A minibinder against the aromatic and proline-rich patch of an N-acetyltransferase

The surface covered by the binder lay on an N-acetyltransferase from Gammaproteobacteria, where a loop of aromatic, valine and proline side chains led into a helix. Neighboring loops added more nonpolar surface, and charged residues lined the edges. The binder was a helical protein of 66 residues. All structures and outcomes described here were computed, and no measured affinity supports them.

Target sequence: MDIDKYRVGLAERKHIRVLPDIERAAAARFPDEVLTPEIRTSTVPVEQLEAAHAEGRLWTAVTATGEPVGFAIAMREADTAFLQEIDVHPAHQKRGLGRQLIAHVIDWAHAQQLAWLTLTTFEYVPWNAPFYSRLGFRKLTECELSRELRERLEEERERGLRQRVAMRLEIGLEPPGDATHATCSRARAS

Starting binder sequence: MLFEEFLEKYNLTEEELYDLSEFAYDRLVDVSDEEEARVIEEMKQPLQEKYGDRKGYEIAAWLVQF

Co-folded model of the target and the binder:
């Protein structure tokens, strides 16, 4: 039902400048004890959003009237894909948009012939690690962390973030021709 | 409330907190705005049965604040 109300795909240039507002709105849901004021107001720089758009690694969810209400930005780190940021405006959350955005990131990573998609997130927030776990991501142990992921977690800790975990999704290396689907498809309304 | 403070206040392990976060996610995913209040209220019963009326209620409230 909600899928007919929204369109998820590659970002349009005209929407880039409002994405920081979406990020700030999503961060405002967290209590001050979880996100410091500095982190709550920090957003992906517009220059990075513009670069991602130009390279086809920035996606948005938009309403039927064309209003952007969510986004995801990804990047390539060596031989892995990294989900840099994903946010859905609070008024539009819990409608499968995050799942649809992730599906586009997975498709992009597959098209790049990358075997892994990684991220960092809050381990104990219901809409964070549990959400990714149901999409097929697995939490990484200390010894599984790449140098880049270890450095990101350390930087997050130094900024005051607590209880962060890195997670990784294995992306299929073969085209999904005759194989039965292994779905990370978005959830139905229920 | 910080995660460490929450664990201490309710005498929970990290494993229990993760299980509670999954419990909340599984019940609230794909729930419409119209049904959300009902689902949140229904989540309280199993938590109250496991942790007691007051503690279960407070755990439910903490889980849905995000």
């Amino acid at each position: 039902m909600d899928i007919d109300k929204y369109r998820v795909g590659l970002a349009e240039r005209k929407h880039i400048r409002v994405l920081p507002d979406i990020e700030r709105a999503a961060a405002a849901r967290f209590p001050d004890e979880v996100l410091t004021p500095e982190i709550r107001t920090s957003t992906v720089p517009v220059e990075q959003l513009e670069a991602a758009h130009a390279e086809g690694r920035l996606w948005t969810a938009v309403t039927a009237t064309g209003e952007p209400v969510g986004f995801a930005i990804a990047m390539r780190e060596a031989d892995t894909a990294f989900l840099q940021e994903i946010d859905v405006h609070p008024a539009h959350q819990k409608r499968g948009l995050g799942r649809q955005l992730i599906a586009h990131v997975i498709d992009w990573a597959h098209a790049q012939q990358l075997a892994w998609l990684t991220l960092t997130t809050f381990e104990y927030v219901p809409w964070n690690a549990p959400f990714y776990s149901r999409l097929g991501f697995r939490k990484l142990t200390e010894c599984e962390l790449s140098r880049e992921l270890r450095e990101r977690l350390e930087e997050e800790r130094e900024r005051g973030l607590r209880q962060r975990v890195a997670m990784r999704l294995e992306i299929g290396l073969e085209p999904p021709g005759d194989a039965t689907h292994a779905t990370c498809s978005r959830a139905r309304a229920s | 409330m910080l995660f460490e403070e929450f664990l201490e206040k309710y005498n929970l392990t990290e494993e229990e907190l993760y299980d509670l976060s999954e419990f909340a996610y599984d019940r609230l995913v794909d729930v419409s705005d119209e049904e959300e209040a009902r689902v949140i209220e229904e989540m309280k019963q199993p938590l109250q049965e496991k942790y007691g009326d007051r503690k279960g209620y407070e755990i439910a409230a903490w889980l849905v604040q995000f």

In the starting model, the binder's second helix ran along target Y124, P126, P130 and R134, with binder F3 and F66 reaching in from the two ends of the chain. A script chose the edits, and each step was made on the running best and compared with it.

The first step was W62Y, in the binder's fourth helix, where the tryptophan only grazed target Y124. The calculation strongly disfavored it. The tyrosine formed a hydrogen bond to the backbone of target Y124 and rested against P126, but the binder shifted, and its Y18 lost contact with target E123, Y124 and K139. The local gain probably came at the price of a poorer fit along the second helix.

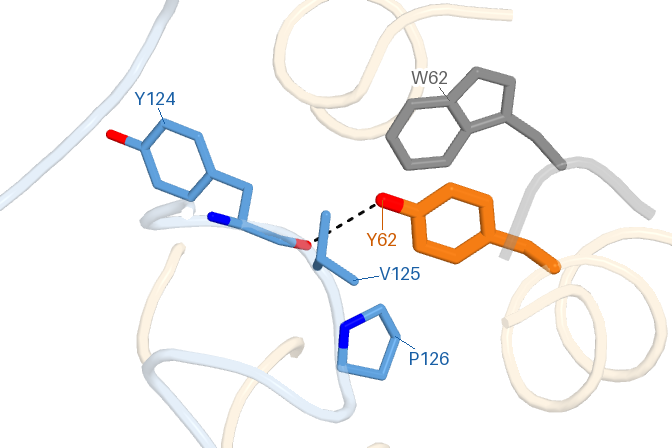
W62Y beside target Y124, V125 and P126, with the old side chain in gray, the new one in orange and the target's residues in blue. Each close-up shows one of several predicted models, with close polar atoms joined by dashes; the text counts only contacts that most of the models share.

The second step was E4G/E14H/S21D. Binder E4 had hydrogen-bonded to target Q163, E14 had leaned on target Y124, and S21 had sat against target Y124 and P126. The variant scored far below the running best, and no reliable bound arrangement emerged. A carboxylate is costly to strip of water against two rings, which made S21D a plausible cause, although the glycine also removed a hydrogen-bonding side chain and may have loosened the first helix.

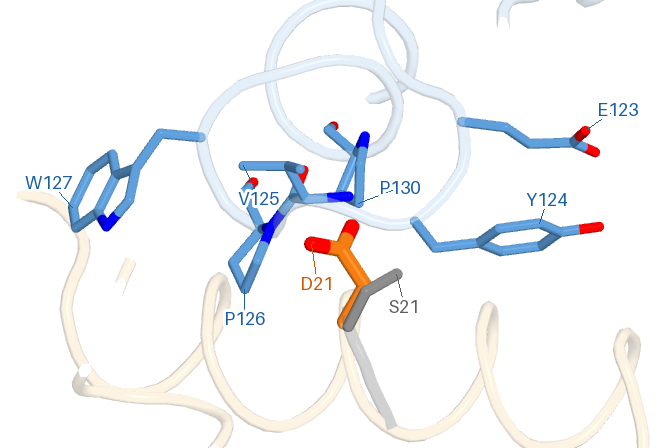
S21D, laid onto the earlier design's pose, near target Y124, V125 and P126.

In the third step, L2I/S21P/D33N changed a leucine that touched target E33, the same serine, and an aspartate paired with target R95. The predicted effect was strongly negative, and the binder could not be placed with confidence. Proline lacks the amide hydrogen that a helix needs, so it may have distorted the second helix where it met the target. Its effect was not separated from those of the other edits.

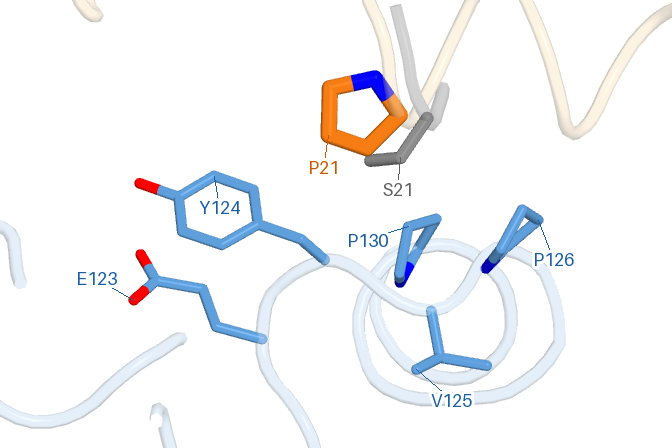
S21P near target Y124, P126 and P130.

The fourth step, L63V, shortened a fourth-helix leucine that lightly brushed target P126. It was predicted to be very harmful. The valine packed against that proline and made a backbone hydrogen bond with target W127, but the binder moved, separating its F3 from target Q163 and its Y18 from target E123. As with W62Y, closer contact at the fourth helix seemed to unsettle the fit elsewhere.

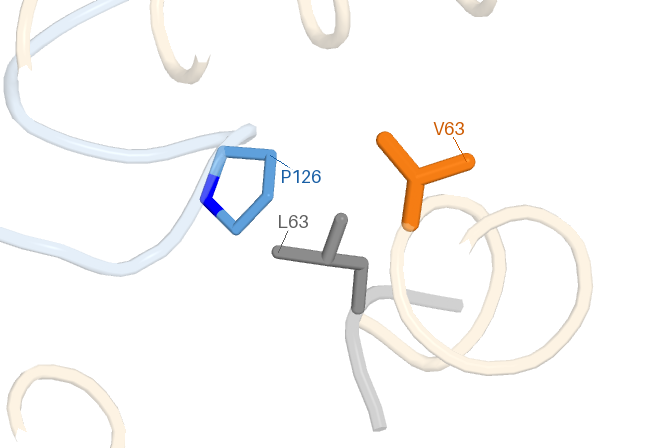
L63V beside target P126.

The fifth step was E22D/F66W. Binder E22 had touched target P130 and formed a salt bridge with R134. Binder F66 had nestled among target F30, P31, V34, V125 and P126, with a backbone hydrogen bond to R29. The pair scored far below the running best. The aspartate kept the salt bridge, while the tryptophan gave up target R29 and V34 and reached W127 in a shifted complex. The indole may have been too bulky for the site, though the shorter acid could have contributed.

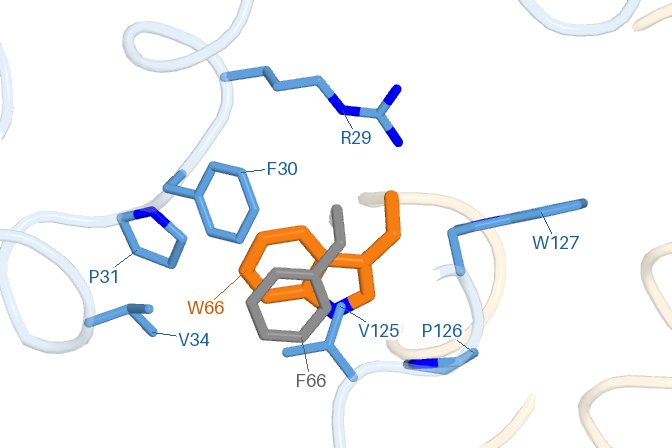
F66W among target F30, P31, V34, V125, P126 and W127.

The sixth step, Y18R, replaced a second-helix tyrosine lying across target E123, Y124, P130 and K139. It was predicted to be harmless but no improvement, and the starting design remained the running best. The arginine paired with target E123 and still touched Y124, yet it came near the positive charge of target K139, and binder E22 lost its salt bridge. Gains and losses apparently cancelled.

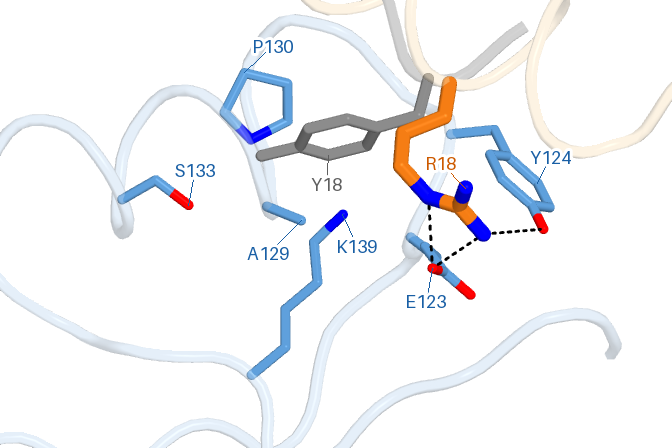
Y18R near target E123, Y124, P130 and K139.

The seventh step was L7M, at a first-helix position with no lasting contact with the target. The calculation favored it, and it became the running best. The methionine made no steady contact either, but binder E4 now packed against target Q163, and binder Q65 against target P31. The more flexible side chain may have acted indirectly, letting the two ends of the binder settle onto the target.

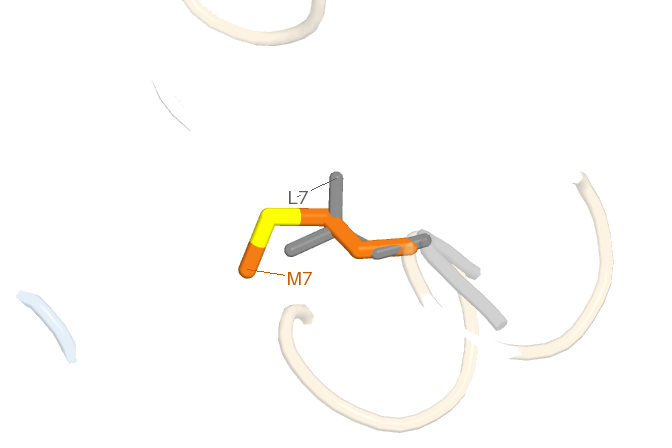
L7M, with no target residue close enough to be drawn.

In the eighth step, F3Q replaced a first-helix ring surrounded by target V34, F122, Y124, V125 and Q163. The predicted effect was large and negative. The glutamine retained only target Y124 and Q163, and binder E4 lost its new packing. This single edit suggested that the largely nonpolar site needed a hydrophobic side chain, for which a polar amide was a poor substitute.

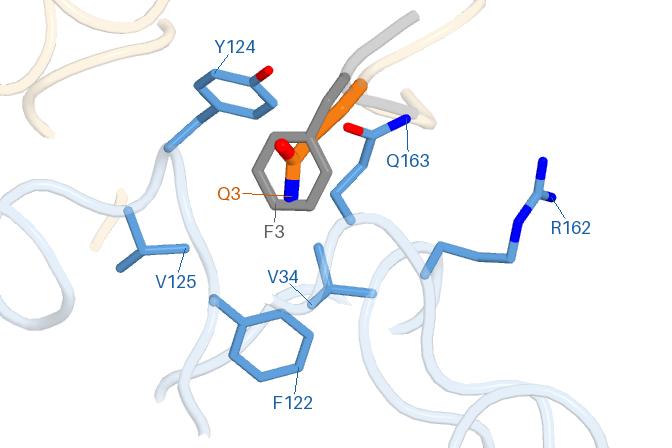
F3Q among target V34, F122, Y124, V125 and Q163.

The ninth step was E14M/Y25N/D33E. Binder E14 had touched target Y124, binder D33 had paired with target R95, and binder Y25 had spread over target P126, W127, P130, F131 and R134. The combination was heavily disfavored and gave no dependable model of the complex. Asparagine could hardly cover the surface that the tyrosine had, making it the likeliest cause, though an unproven one.

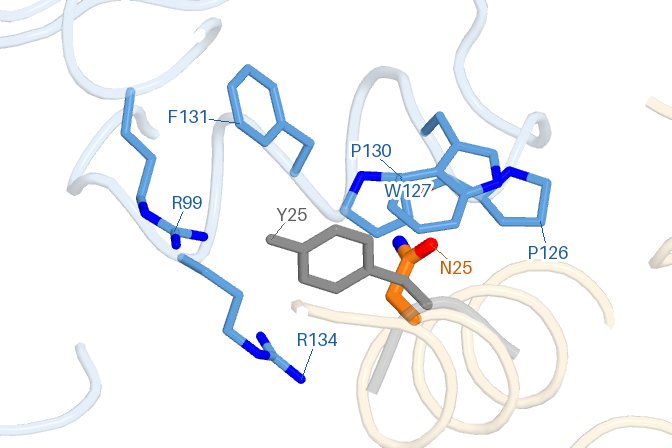
Y25N, laid onto the earlier design's pose, near target P126, W127, P130, F131 and R134.

The tenth step, M7L/E22M, restored leucine at a position out of steady contact and replaced the glutamate that met target P130 and R134. It scored about level with the running best and was not kept. The new methionine lay against target P130, S133 and R134, while the contacts gained with L7M disappeared and binder F66 left target P126. Nonpolar packing at binder position 22 may have offset the reversal, implying that the salt bridge there was dispensable.

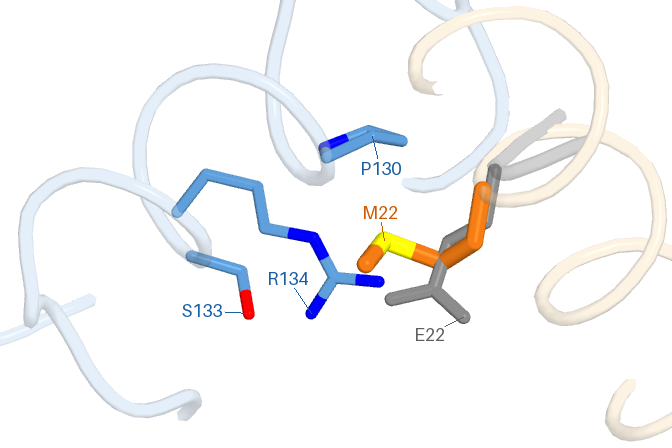
E22M beside target P130, S133 and R134.

The eleventh step, L2S/S21A, altered the leucine next to target E33 and the serine facing target Y124 and P126. The pair scored above the running best, and both edits were carried forward with L7M. The new serine hardly reached target E33, and the alanine kept both of its neighbors, although binder F66 lost target P31 and P126. The contacts did not explain the gain. Alanine suits both a helix and a tight nonpolar space, but neither edit was tested alone.

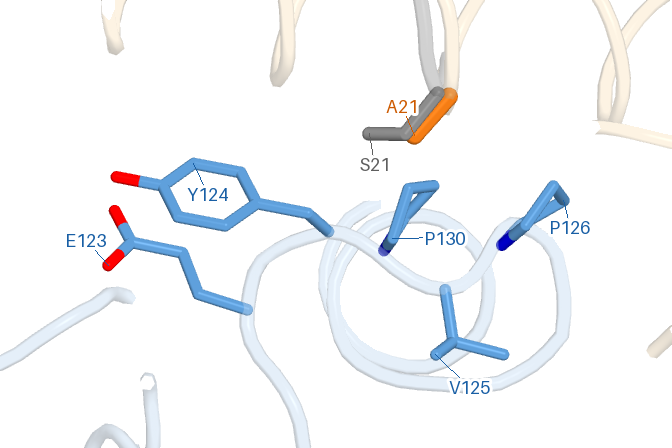
S21A beside target Y124, V125 and P126.

The twelfth step was E4S/A21Q, at the glutamate bonded to target Q163 and the alanine against target Y124 and P126. It was predicted to be severely harmful, and the binder's placement became uncertain. Glutamine carries no charge, so crowding at binder position 21 was a reasonable inference, though the serine may also have been too short to reach target Q163.

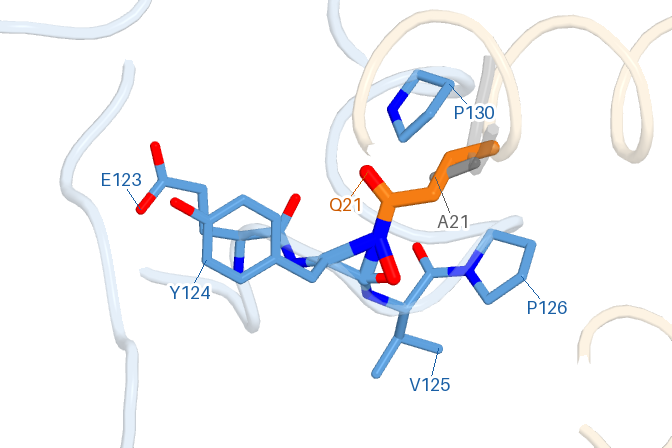
A21Q near target Y124, P126 and P130.

In the thirteenth step, A21E/A24D/E36Q changed two alanines that rested on target P126 and a glutamate paired with target K94. The calculation strongly disfavored the variant and found no convincing complex. Two larger, charged side chains probably fitted badly around the proline ring, and removing a salt bridge may have added to the cost.

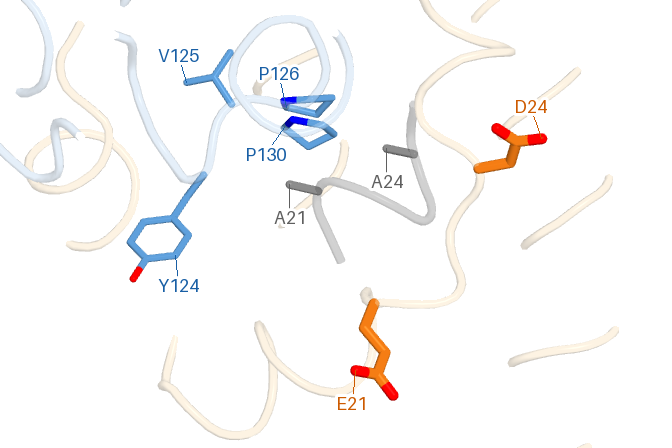
A21E and A24D, laid onto the earlier design's pose, near target Y124, V125, P126 and P130.

The fourteenth step, E49A, removed a third-helix charge that had no regular partner on the target. The predicted effect was neutral, and the edit was not retained. The alanine also stayed out of the interface, consistent with a position that mattered little to recognition.

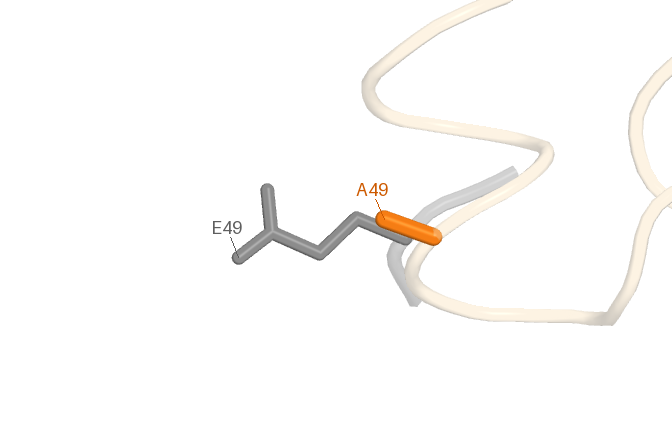
E49A, with no target residue near enough to appear.

The fifteenth step was F3D/Y25W/D33I. Binder F3 had occupied the site around target F122 and V125, binder Y25 had covered the patch around target W127 and F131, and binder D33 had paired with target R95. The variant fell far below the running best, with no trustworthy bound structure. Given the result of F3Q, an aspartate in that nonpolar site might have been enough, so the step said little about the tryptophan or the isoleucine.

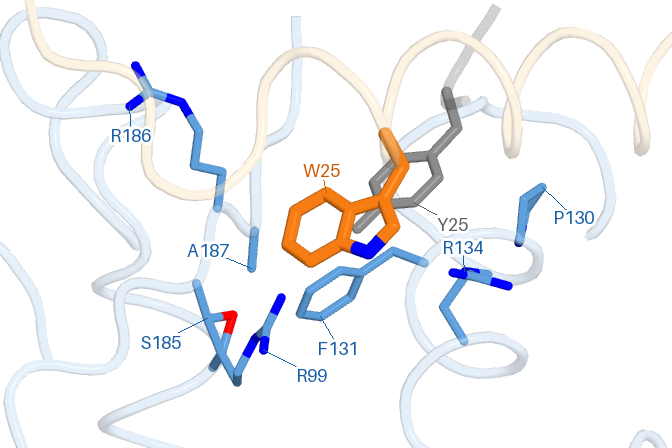
Y25W near target R99, P130, F131 and R134.

The sixteenth step was E22S/P46A/R54E. Binder E22 had touched target P130 and paired with R134, whereas binder P46 and R54, in the third and fourth helices, had no persistent target contacts. The predicted effect was positive, and the variant became the running best. The serine only skimmed target P130 and R134, the other two positions remained out of contact, and binder F66 regained target V34 and P126. Replacing a helical proline may have steadied the fold, and the new glutamate may have suited the positively charged site from a distance, but no single edit could be credited.

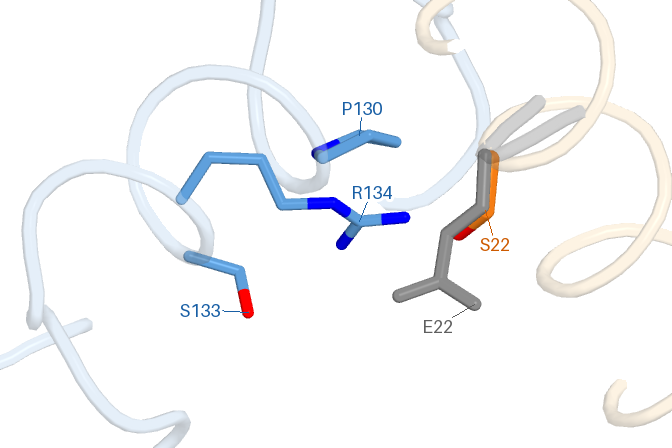
E22S beside target P130, S133 and R134.

This design, carrying L2S/L7M/S21A/E22S/P46A/R54E, was the best overall. It scored far above the starting design, and its interface was predicted with confidence.

Final binder sequence: MSFEEFMEKYNLTEEELYDLASFAYDRLVDVSDEEEARVIEEMKQALQEKYGDEKGYEIAAWLVQF

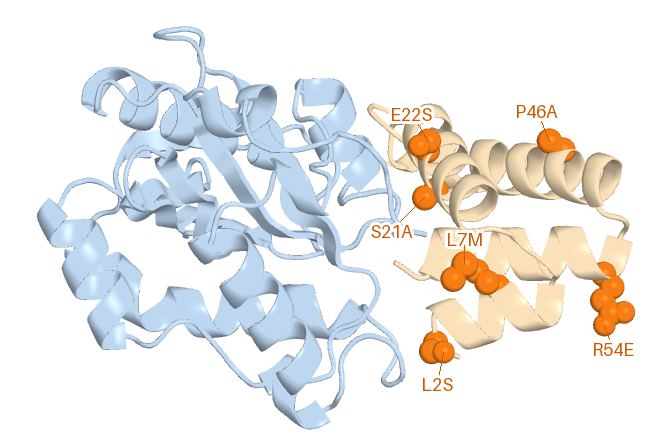
The whole final complex, with the target in pale blue, the binder in pale orange and the side chains that differ from the start as orange spheres.

The predictions favored a binder whose aromatic side chains covered the target's nonpolar surface: F3 against target V34, F122 and V125, Y25 across target P126, W127, P130 and F131, and F66 beside target F30 and P31. Where the second helix passed over target P126, the best design had alanines at positions 21 and 24. Around this core it kept polar links from binder E4, D26, D30, D33 and E36 to target Q163, R134, R99, R95 and K94, respectively, although none was tested alone. Binder position 18 accepted tyrosine or arginine, position 22 did not need a charge, and methionine was favored at position 7, outside the interface.

The calculations argued against a polar residue at binder position 3 and against W62Y and L63V, which added local contacts but displaced the binder. Less directly, because the edits came in groups, they argued against large, charged or helix-breaking residues at position 21, an acid at 24, a small polar residue at 25 and a larger ring at 66. Every predicted gain left the aromatic anchors in place and changed the residues around them.